# Side-chain swaps in an antibody Fv against a SnoaL-like protein

The target is a SnoaL-like domain-containing protein from Pseudomonadota, possibly a single domain of it. Its binding site combines a helical surface rich in aromatic residues and lysines with neighbouring strands and loops that carry both positive and negative charges.

Target sequence: MGKLYDTYQNLRQASLDRDDEAFLGFLTEDIEYHYHVGTRPLIGKEWVQKFLNKYREVTANPVWRVDNYAEKDNLLFVEGYEEYLDTRTNETIAHPYMGILEFHDGKIAKWRDYFEWDSKKEA

Starting Fv, heavy and light chains: VH: QVQLQESGPGLVKPSETLSLTCTVSGGSSGSYYWSWVRQPPGKGLEWIGYIDRSGSTDYNPSLKSRLTISVDMSKSQFSLTLSSATAADTAVYYCARLRETLFGITKIYWGQGTLVTVSS VL: DIVMTQSPLSLPVTPGEPASISCRSSQSLLEDDGQDYLAWYLQKPGQSPQLLIYLGSKRYSGVPDRFSGSGSGTDFTLKISRVEAEDVGVYYCMQILEARLTFGQGTRLEIK

Computed backbone of the complex, before any changes:
Amino acid sequence: MGKLYDTYQNLRQASLDRDDEAFLGFLTEDIEYHYHVGTRPLIGKEWVQKFLNKYREVTANPVWRVDNYAEKDNLLFVEGYEEYLDTRTNETIAHPYMGILEFHDGKIAKWRDYFEWDSKKEA
Amino acid sequence: QVQLQESGPGLVKPSETLSLTCTVSGGSSGSYYWSWVRQPPGKGLEWIGYIDRSGSTDYNPSLKSRLTISVDMSKSQFSLTLSSATAADTAVYYCARLRETLFGITKIYWGQGTLVTVSS
Amino acid sequence: DIVMTQSPLSLPVTPGEPASISCRSSQSLLEDDGQDYLAWYLQKPGQSPQLLIYLGSKRYSGVPDRFSGSGSGTDFTLKISRVEAEDVGVYYCMQILEARLTFGQGTRLEIK
């Protein structure tokens, strides 16, 4: 029943553990990752790895909470909340999010993340 | 809605200090660069400098020896002084607030600009 | 400093015809989030500069779709598919990768 969601939870845990190899292992080779819908997506694992490298370099104390999910066919819909410390500025960045993930052969092939930058300015 | 407004004398005598204030209304505290940019009449845009929330500044090398940028968080204002003004300092002065994400500048709020003339 | 170089510096155009403006940066503006940190501004006569394009190709809210930005890395182009009289002014490219902002020299677009 939450088969896609179970995979997402494992991917989420890999990210929180800072295990990039495991995280990338949940993605197809030609992943289309919209880390912020409205900007140009990252195409392929190489670009996702570059994104993760920068994120790891400049952030700490990640929170990735899932509040609700639904599955339809090969699509997973999630919503929740994200938070992290920008270690360069010592500012907490926090926002709600929604995501749509499309699975092919048990791996994430397309991922669209919807949020507004800096929707929570002070904690 | 974030709004920025420049204020200060529109006429400055040569050798005197050019002084401007930018008042910021709306928005919140955060990781910002409080910046000044100018444009001499008929010419292009020139970055002057910024101050960040930690008080660290970065100044255009051509102006650095005469330039001070400061911020007063209690009044939501930041200021520009440029000593020993010359006619070359005649320009429209814009204040700006820059919002940076993990990767680069994503949002810039600009003031309306104010003309400062350096003339006898 | 990231040096921004525009061409042409003067661009006379017949109304209804296309226009193209080039911008080159001295270093790559392509960041690890896959975005090019480059913006285009239009300064109409007697006005302050207005944002047209950000992140290389993204039109700002309210900007007509006849304006488009393209390019990546160090080479960028602003295109106007059909120039209108209201498009007259000076166009600037600006890097937004670093807070030490730098600008192209400007391209003055005029109706001939």

The structures and binding effects described here may be plausible, but all are computed and none is measured. Numbering runs sequentially along each chain and follows no antibody scheme. Antibody residues are labelled heavy or light, and unlabelled residues belong to the target. Each design is built on, and compared with, the best so far, called the baseline.

## 1. Light Q35G

Light Gln35, in CDR-L1, lies against Thr39 and Arg40 and hydrogen-bonds to the Arg40 backbone. The swap to glycine is predicted to diminish binding sharply. No reliable pose emerges, perhaps because glycine both removes the side-chain contacts and loosens the loop.

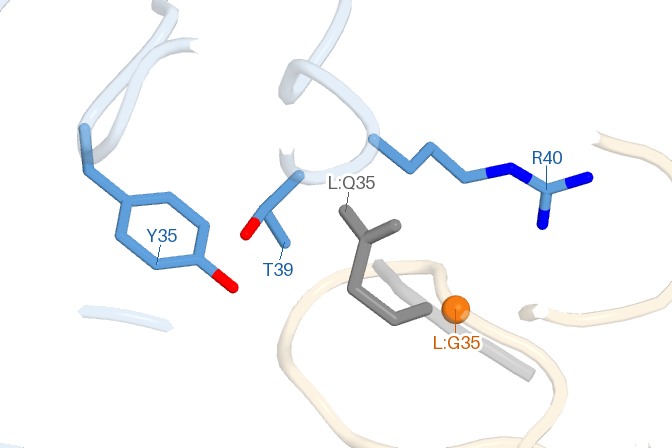
Light Q35G near Tyr35, Thr39 and Arg40, with the old side chain in gray, the new in orange and target residues in blue. Dashes in these pictures mark polar contacts in a single prediction; only those that persist from model to model count as bonds in the text.

## 2. Heavy Y32R

Heavy Tyr32, in CDR-H1, only grazes Lys121. With arginine here, the design is predicted to bind better and becomes the baseline. The pose shifts: heavy Arg32 meets Thr89, heavy Ser31 leaves it, and heavy Arg99 reaches Trp117. The long, flexible side chain may allow a better overall fit.

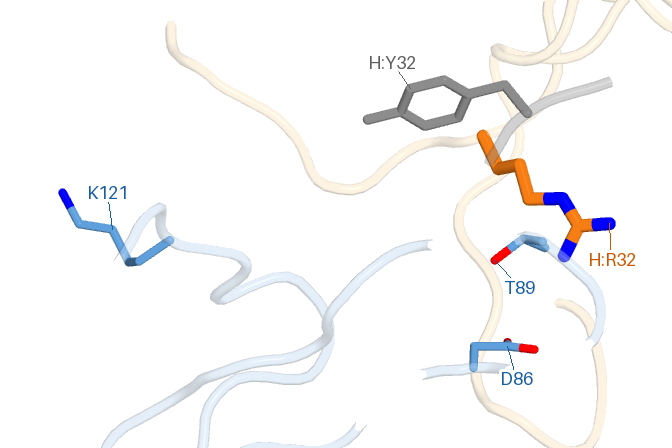
Heavy Y32R with Asp86, Thr89 and Lys121.

## 3. Light D32Y and D33N

In CDR-L1, light Asp32 rests against Lys50, while light Asp33 hydrogen-bonds to Tyr35 and contacts Phe51. Predicted binding is far weaker after the two swaps, and the complex cannot be modelled with confidence. Losing two negative charges beside a lysine-bearing helix is a plausible cause, though either swap could dominate.

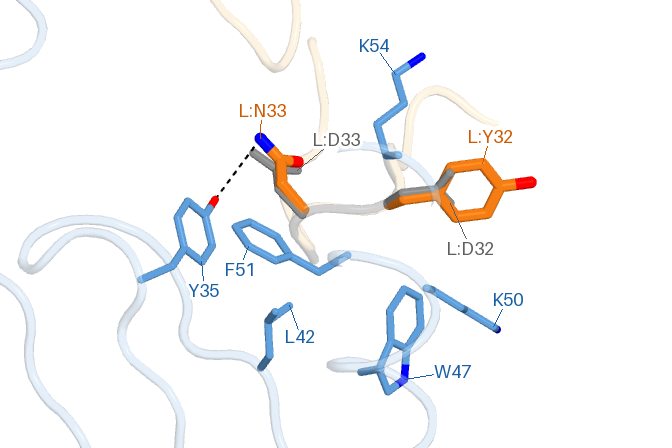
Light D32Y and D33N with Tyr35, Trp47, Lys50, Phe51 and Lys54.

## 4. Light D33K

Here lysine alone replaces light Asp33, the partner of Tyr35 and Phe51. The design underperforms badly in silico, again without a dependable pose. A long, positive side chain probably suits neither the space by these rings nor the nearby Lys54.

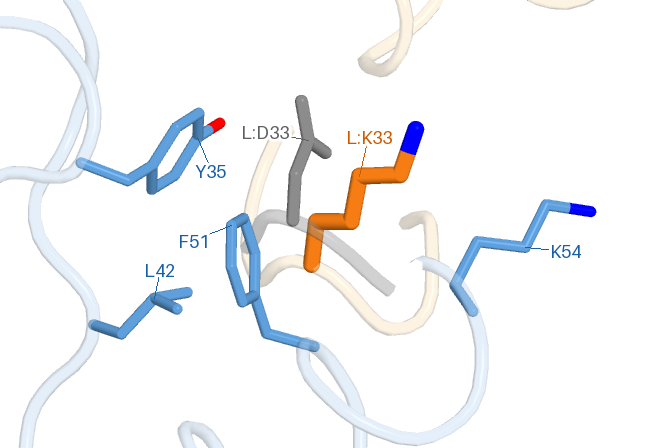
Light D33K with Tyr35, Leu42, Phe51 and Lys54.

## 5. Heavy T101H and light E31D

Heavy Thr101, in CDR-H3, contacts Trp117, and light Glu31 forms a salt bridge with Lys54. Together the swaps are predicted to boost binding, and both enter the baseline.

Heavy His101 keeps the Trp117 contact and adds a hydrogen bond to Asp118, whereas the shorter light Asp31 only brushes Trp47 and Lys54. Nearby, heavy Gly30 gains a backbone hydrogen bond with Glu91 as heavy Arg53 loses its salt bridge to that residue. Histidine, both aromatic and polar, seems well matched to its two partners, but its share of the gain is not isolated.

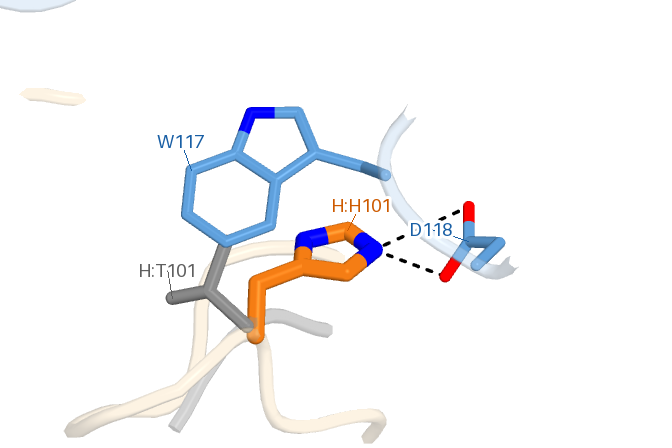
Heavy T101H with Trp117 and Asp118.

## 6. Heavy F103H and light G34T

Heavy Phe103 nestles among Phe51, Lys54, Tyr55 and Val58, with a backbone hydrogen bond to Arg88. Light Gly34 bonds through its backbone to Arg40. This pair of swaps is predicted to bind much worse and yields no credible pose. Histidine may be too polar for the largely hydrophobic patch, or branched threonine may distort CDR-L1.

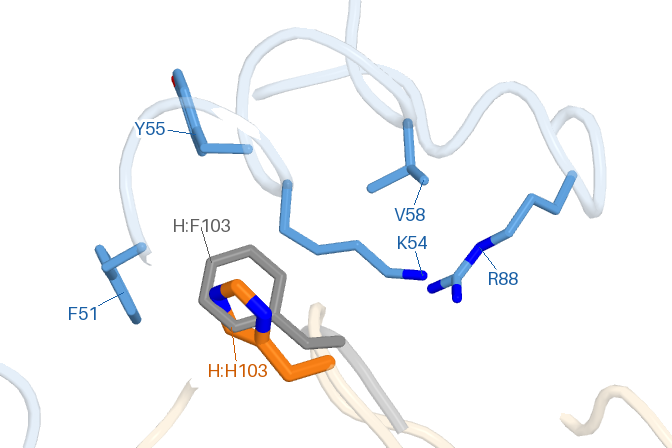
Heavy F103H with Phe51, Lys54, Tyr55, Val58 and Arg88.

## 7. Light L30D

Light Leu30 lies on the ring of Trp47. Swapping it for aspartate makes predicted binding much weaker. Light Asp30 scarcely reaches the ring, and the distant bond between heavy Gly30 and Glu91 disappears. A short, charged group is probably a poor substitute for leucine's hydrophobic fit.

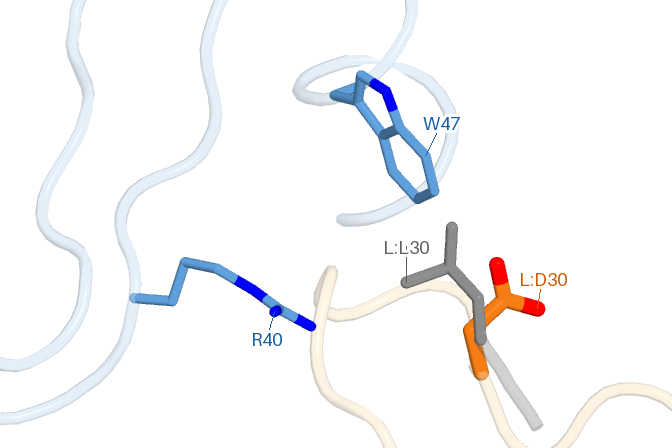
Light L30D with Arg40 and Trp47.

## 8. Heavy E100D and F103Y

Heavy Glu100 makes only glancing contact with Arg88 and Thr89, while heavy Phe103 occupies the patch around Phe51 and Tyr55. The swaps leave predicted binding about the same, so the baseline stands. Heavy Asp100 forms a salt bridge with Arg88, heavy Tyr103 settles against Tyr35, Phe51 and Trp117, and heavy His101 no longer presses against Asp118. Gains and losses may cancel.

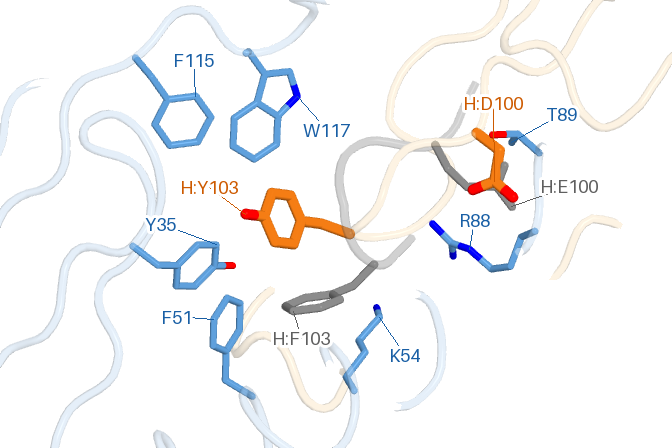
Heavy E100D and F103Y with Tyr35, Phe51, Arg88 and Trp117.

## 9. Heavy R99P and light L30Y

Heavy Arg99 forms salt bridges with Glu91 and Asp118, although it also sits near the like charge of Lys120. Light Leu30 contacts Trp47. In silico, the design underperforms by a wide margin. Light Tyr30 still meets Trp47, but heavy Pro99 has no stable partner, and heavy Gly30 loses Glu91. The missing charge and proline's constraint on CDR-H3 are likely causes, though the tyrosine may contribute.

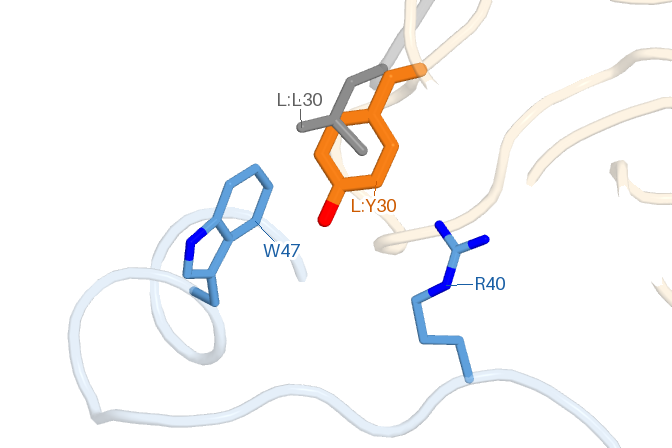
Light L30Y with Arg40 and Trp47.

## 10. Heavy E100N

This swap removes the charge of heavy Glu100, at the fringe of Arg88 and Thr89. Predicted binding is essentially unchanged, and the baseline is kept. Heavy Asn100 merely skims Asp86, Arg88 and Thr89, while heavy His101 packs less against Asp118. The charge here appears dispensable.

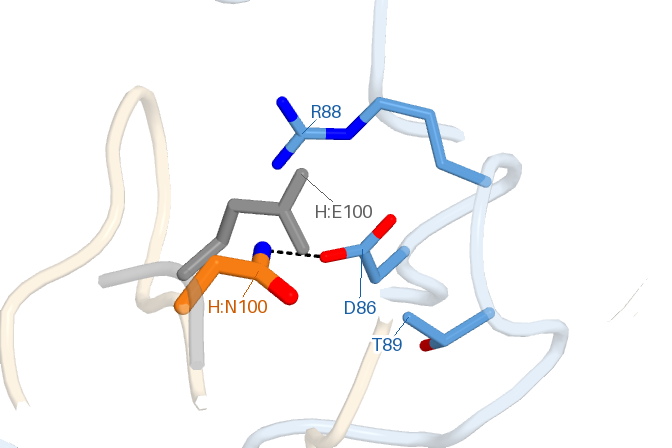
Heavy E100N with Asp86, Arg88 and Thr89.

## 11. Heavy H101S and light G34R

Heavy His101 engages Trp117 and Asp118, and light Gly34 has its backbone bond to Arg40. The two swaps are predicted to diminish binding. Heavy Ser101 retains Trp117 and bonds through its backbone to Arg88, but gives up Asp118. Light Arg34 keeps the Arg40 bond, reaches Leu42 and Trp47, and hydrogen-bonds to the Pro41 backbone. The loss of Asp118, or repulsion between light Arg34 and Arg40, may outweigh these additions.

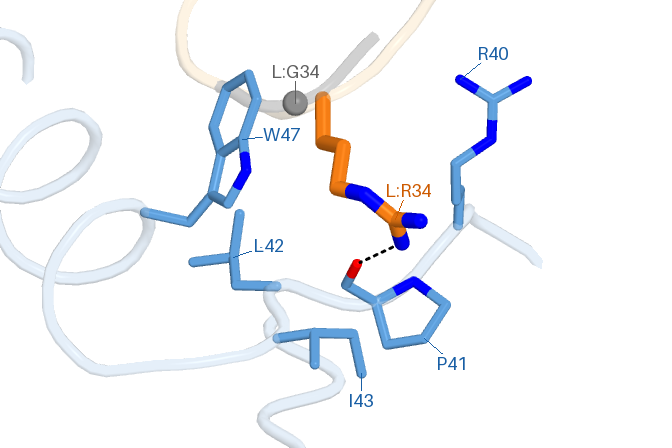
Light G34R with Arg40, Pro41, Leu42 and Trp47.

## 12. Heavy H101S and light G34Y

Serine again replaces heavy His101 beside Trp117 and Asp118, while light Gly34, next to Arg40, becomes tyrosine. The design is predicted to bind far worse than the baseline. Heavy Ser101 behaves as before, and light Tyr34 keeps the backbone bond while lying against Arg40 and Trp47. Since only light position 34 differs from design 11, tyrosine appears less well tolerated than arginine, perhaps because a rigid ring adapts less easily.

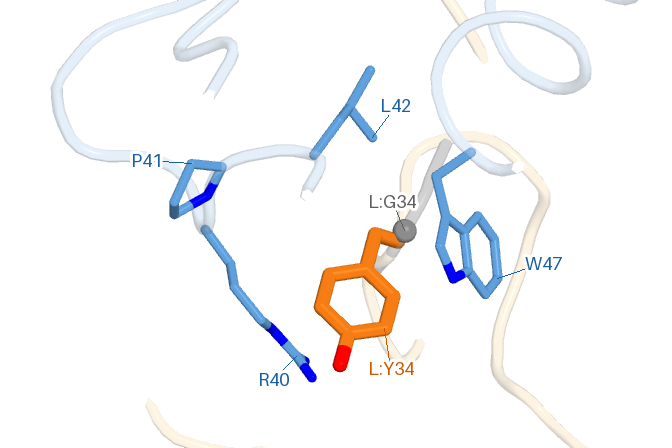
Light G34Y with Arg40, Pro41, Leu42 and Trp47.

## 13. Light D31N and D36S

Light Asp31 is at the edge of Trp47 and Lys54, and light Asp36 forms a salt bridge with Arg40. Neutralizing both is predicted to diminish binding greatly. Light Asn31 only grazes Trp47, light Ser36 has no lasting contact, and light Gly34 loses its bond to Arg40. The salt bridge may help hold the whole loop in place, although the swaps are not separated.

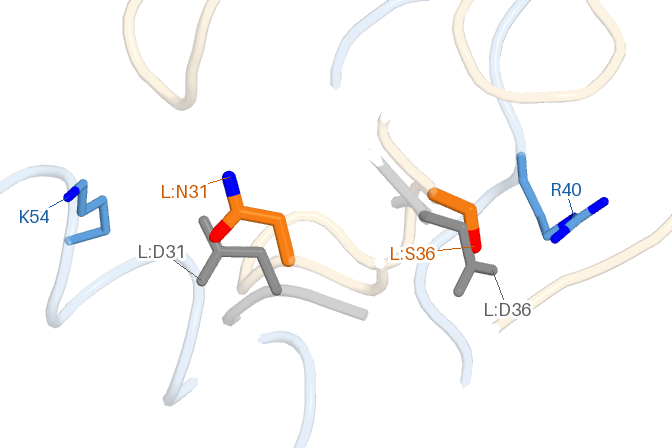
Light D31N and D36S with Arg40 and Lys54.

## 14. Heavy R32Y and light G34W

Heavy Arg32, now resting against Arg88 despite their like charges, reverts to tyrosine. Light Gly34, bonded to Arg40, becomes tryptophan. Predicted binding is far weaker. Heavy Tyr32 finds no steady partner, and light Trp34 spreads across Arg40 to Ile43 and Trp47 but loses the backbone bond. Both swaps probably cost something, and the broader contact does not compensate.

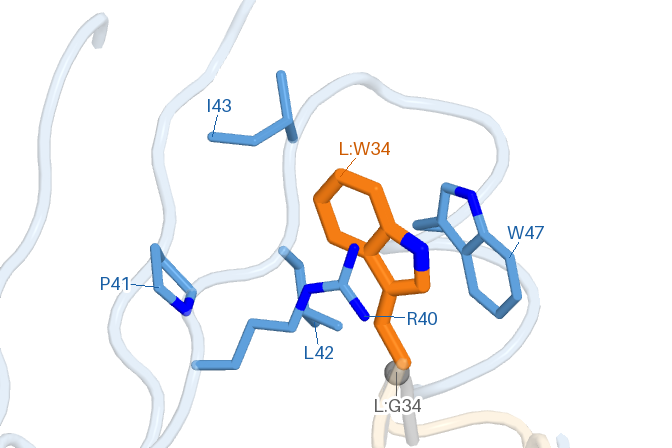
Light G34W with Arg40, Pro41, Leu42, Ile43 and Trp47.

## 15. Heavy R99K and light K58I

Heavy Arg99 pairs with Glu91 and Asp118 close to Lys120, while light Lys58, in CDR-L2, hydrogen-bonds to the Gly38 backbone. This design outperforms the baseline in silico and replaces it. Heavy Lys99 keeps only the Asp118 salt bridge and no longer lies close to Lys120, and light Ile58 packs against Thr39. Reduced repulsion, the new nonpolar contact, or both could account for the gain.

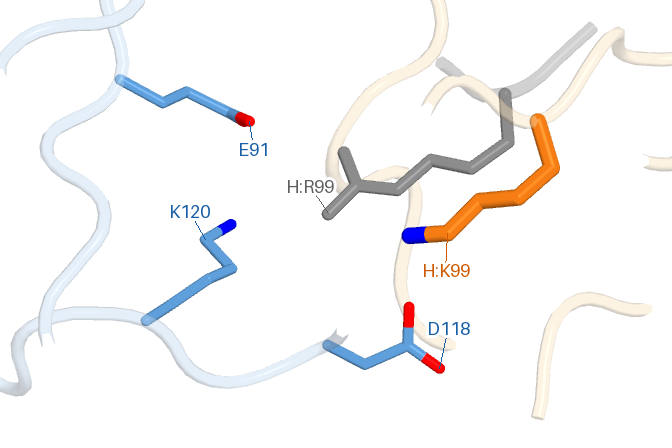
Heavy R99K with Glu91, Asp118 and Lys120.

## 16. Heavy G30F and light D31P

Heavy Gly30 bonds through its backbone to Glu91, and in the current baseline light Asp31 forms a salt bridge with Lys54. After these swaps the design is predicted to bind much worse. Heavy Phe30 lies along Asp118, Ser119 and Lys120 instead, and light Pro31 barely reaches Trp47. Both polar links are gone, and added bulk or rigidity may also reshape the loops.

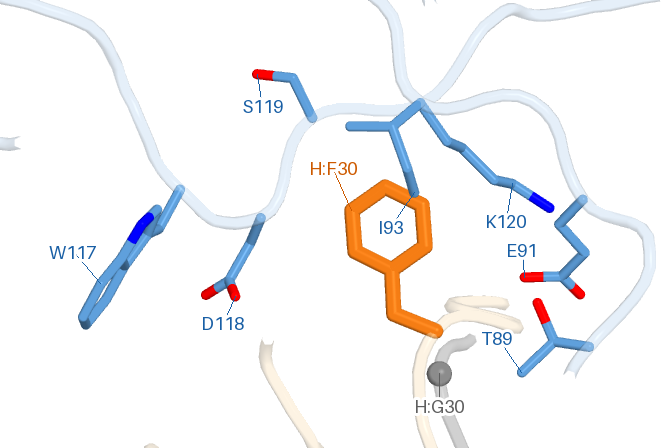
Heavy G30F with Glu91, Asp118, Ser119 and Lys120.

## 17. Heavy L102Q

Heavy Leu102 contacts Phe51, Tyr55 and Tyr84 and has a backbone hydrogen bond to Arg88. With glutamine, the design performs about equally in silico, and the swap is not retained. The backbone bond survives, but the aromatic contacts vanish, as does a bond from heavy Arg53 to Thr89. The contacts do not explain why these losses cost so little.

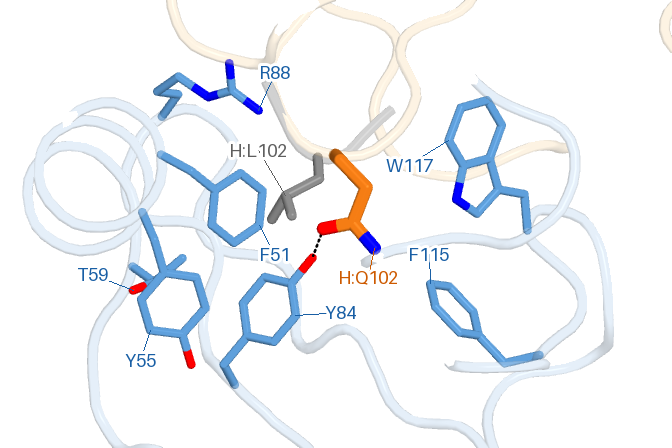
Heavy L102Q with Phe51, Tyr55, Tyr84 and Arg88.

## What the target wants from a binder

Design 15 is the best overall, carrying heavy Y32R, R99K and T101H with light E31D and K58I. It is predicted to bind far better than the starting Fv, and its interface is modelled with confidence.

Final sequence: VH: QVQLQESGPGLVKPSETLSLTCTVSGGSSGSRYWSWVRQPPGKGLEWIGYIDRSGSTDYNPSLKSRLTISVDMSKSQFSLTLSSATAADTAVYYCARLKEHLFGITKIYWGQGTLVTVSS VL: DIVMTQSPLSLPVTPGEPASISCRSSQSLLDDDGQDYLAWYLQKPGQSPQLLIYLGSIRYSGVPDRFSGSGSGTDFTLKISRVEAEDVGVYYCMQILEARLTFGQGTRLEIK

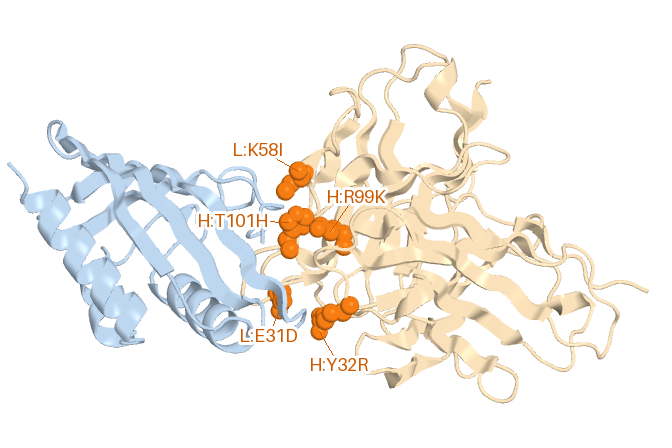
The final complex, with the target in pale blue, the binder in pale orange and side chains that differ from the start as orange spheres.

In CDR-L1, the predictions favor acidic residues facing the target's basic ones: aspartates at light 31, 32 and 36 for Lys54, Lys50 and Arg40. They also favor light Leu30 on Trp47, light Asp33 by Tyr35, and light Gly34 and Gln35 bonding with Arg40. Among single swaps, the things to avoid are aspartate at light 30, lysine at light 33 and glycine at light 35. Every design that enlarges light Gly34 or removes charge from this loop also fares worse, though usually with another swap present.

On the heavy chain, the predictions favor arginine at 32 beside Arg88 and Thr89, a positive side chain at 99 for Asp118, histidine at 101 for Trp117 and Asp118, and phenylalanine, or possibly tyrosine, at 103 against Phe51. Heavy Gly30 is best left small, and light Ile58 appears to suit Thr39, although the evidence for these and for heavy 99, 101 and 103 comes from paired swaps. Heavy 100 and 102 tolerate the polar replacements tried. Overall, preserving backbone hydrogen bonds and complementary charges appears more useful than adding bulk to gain contact.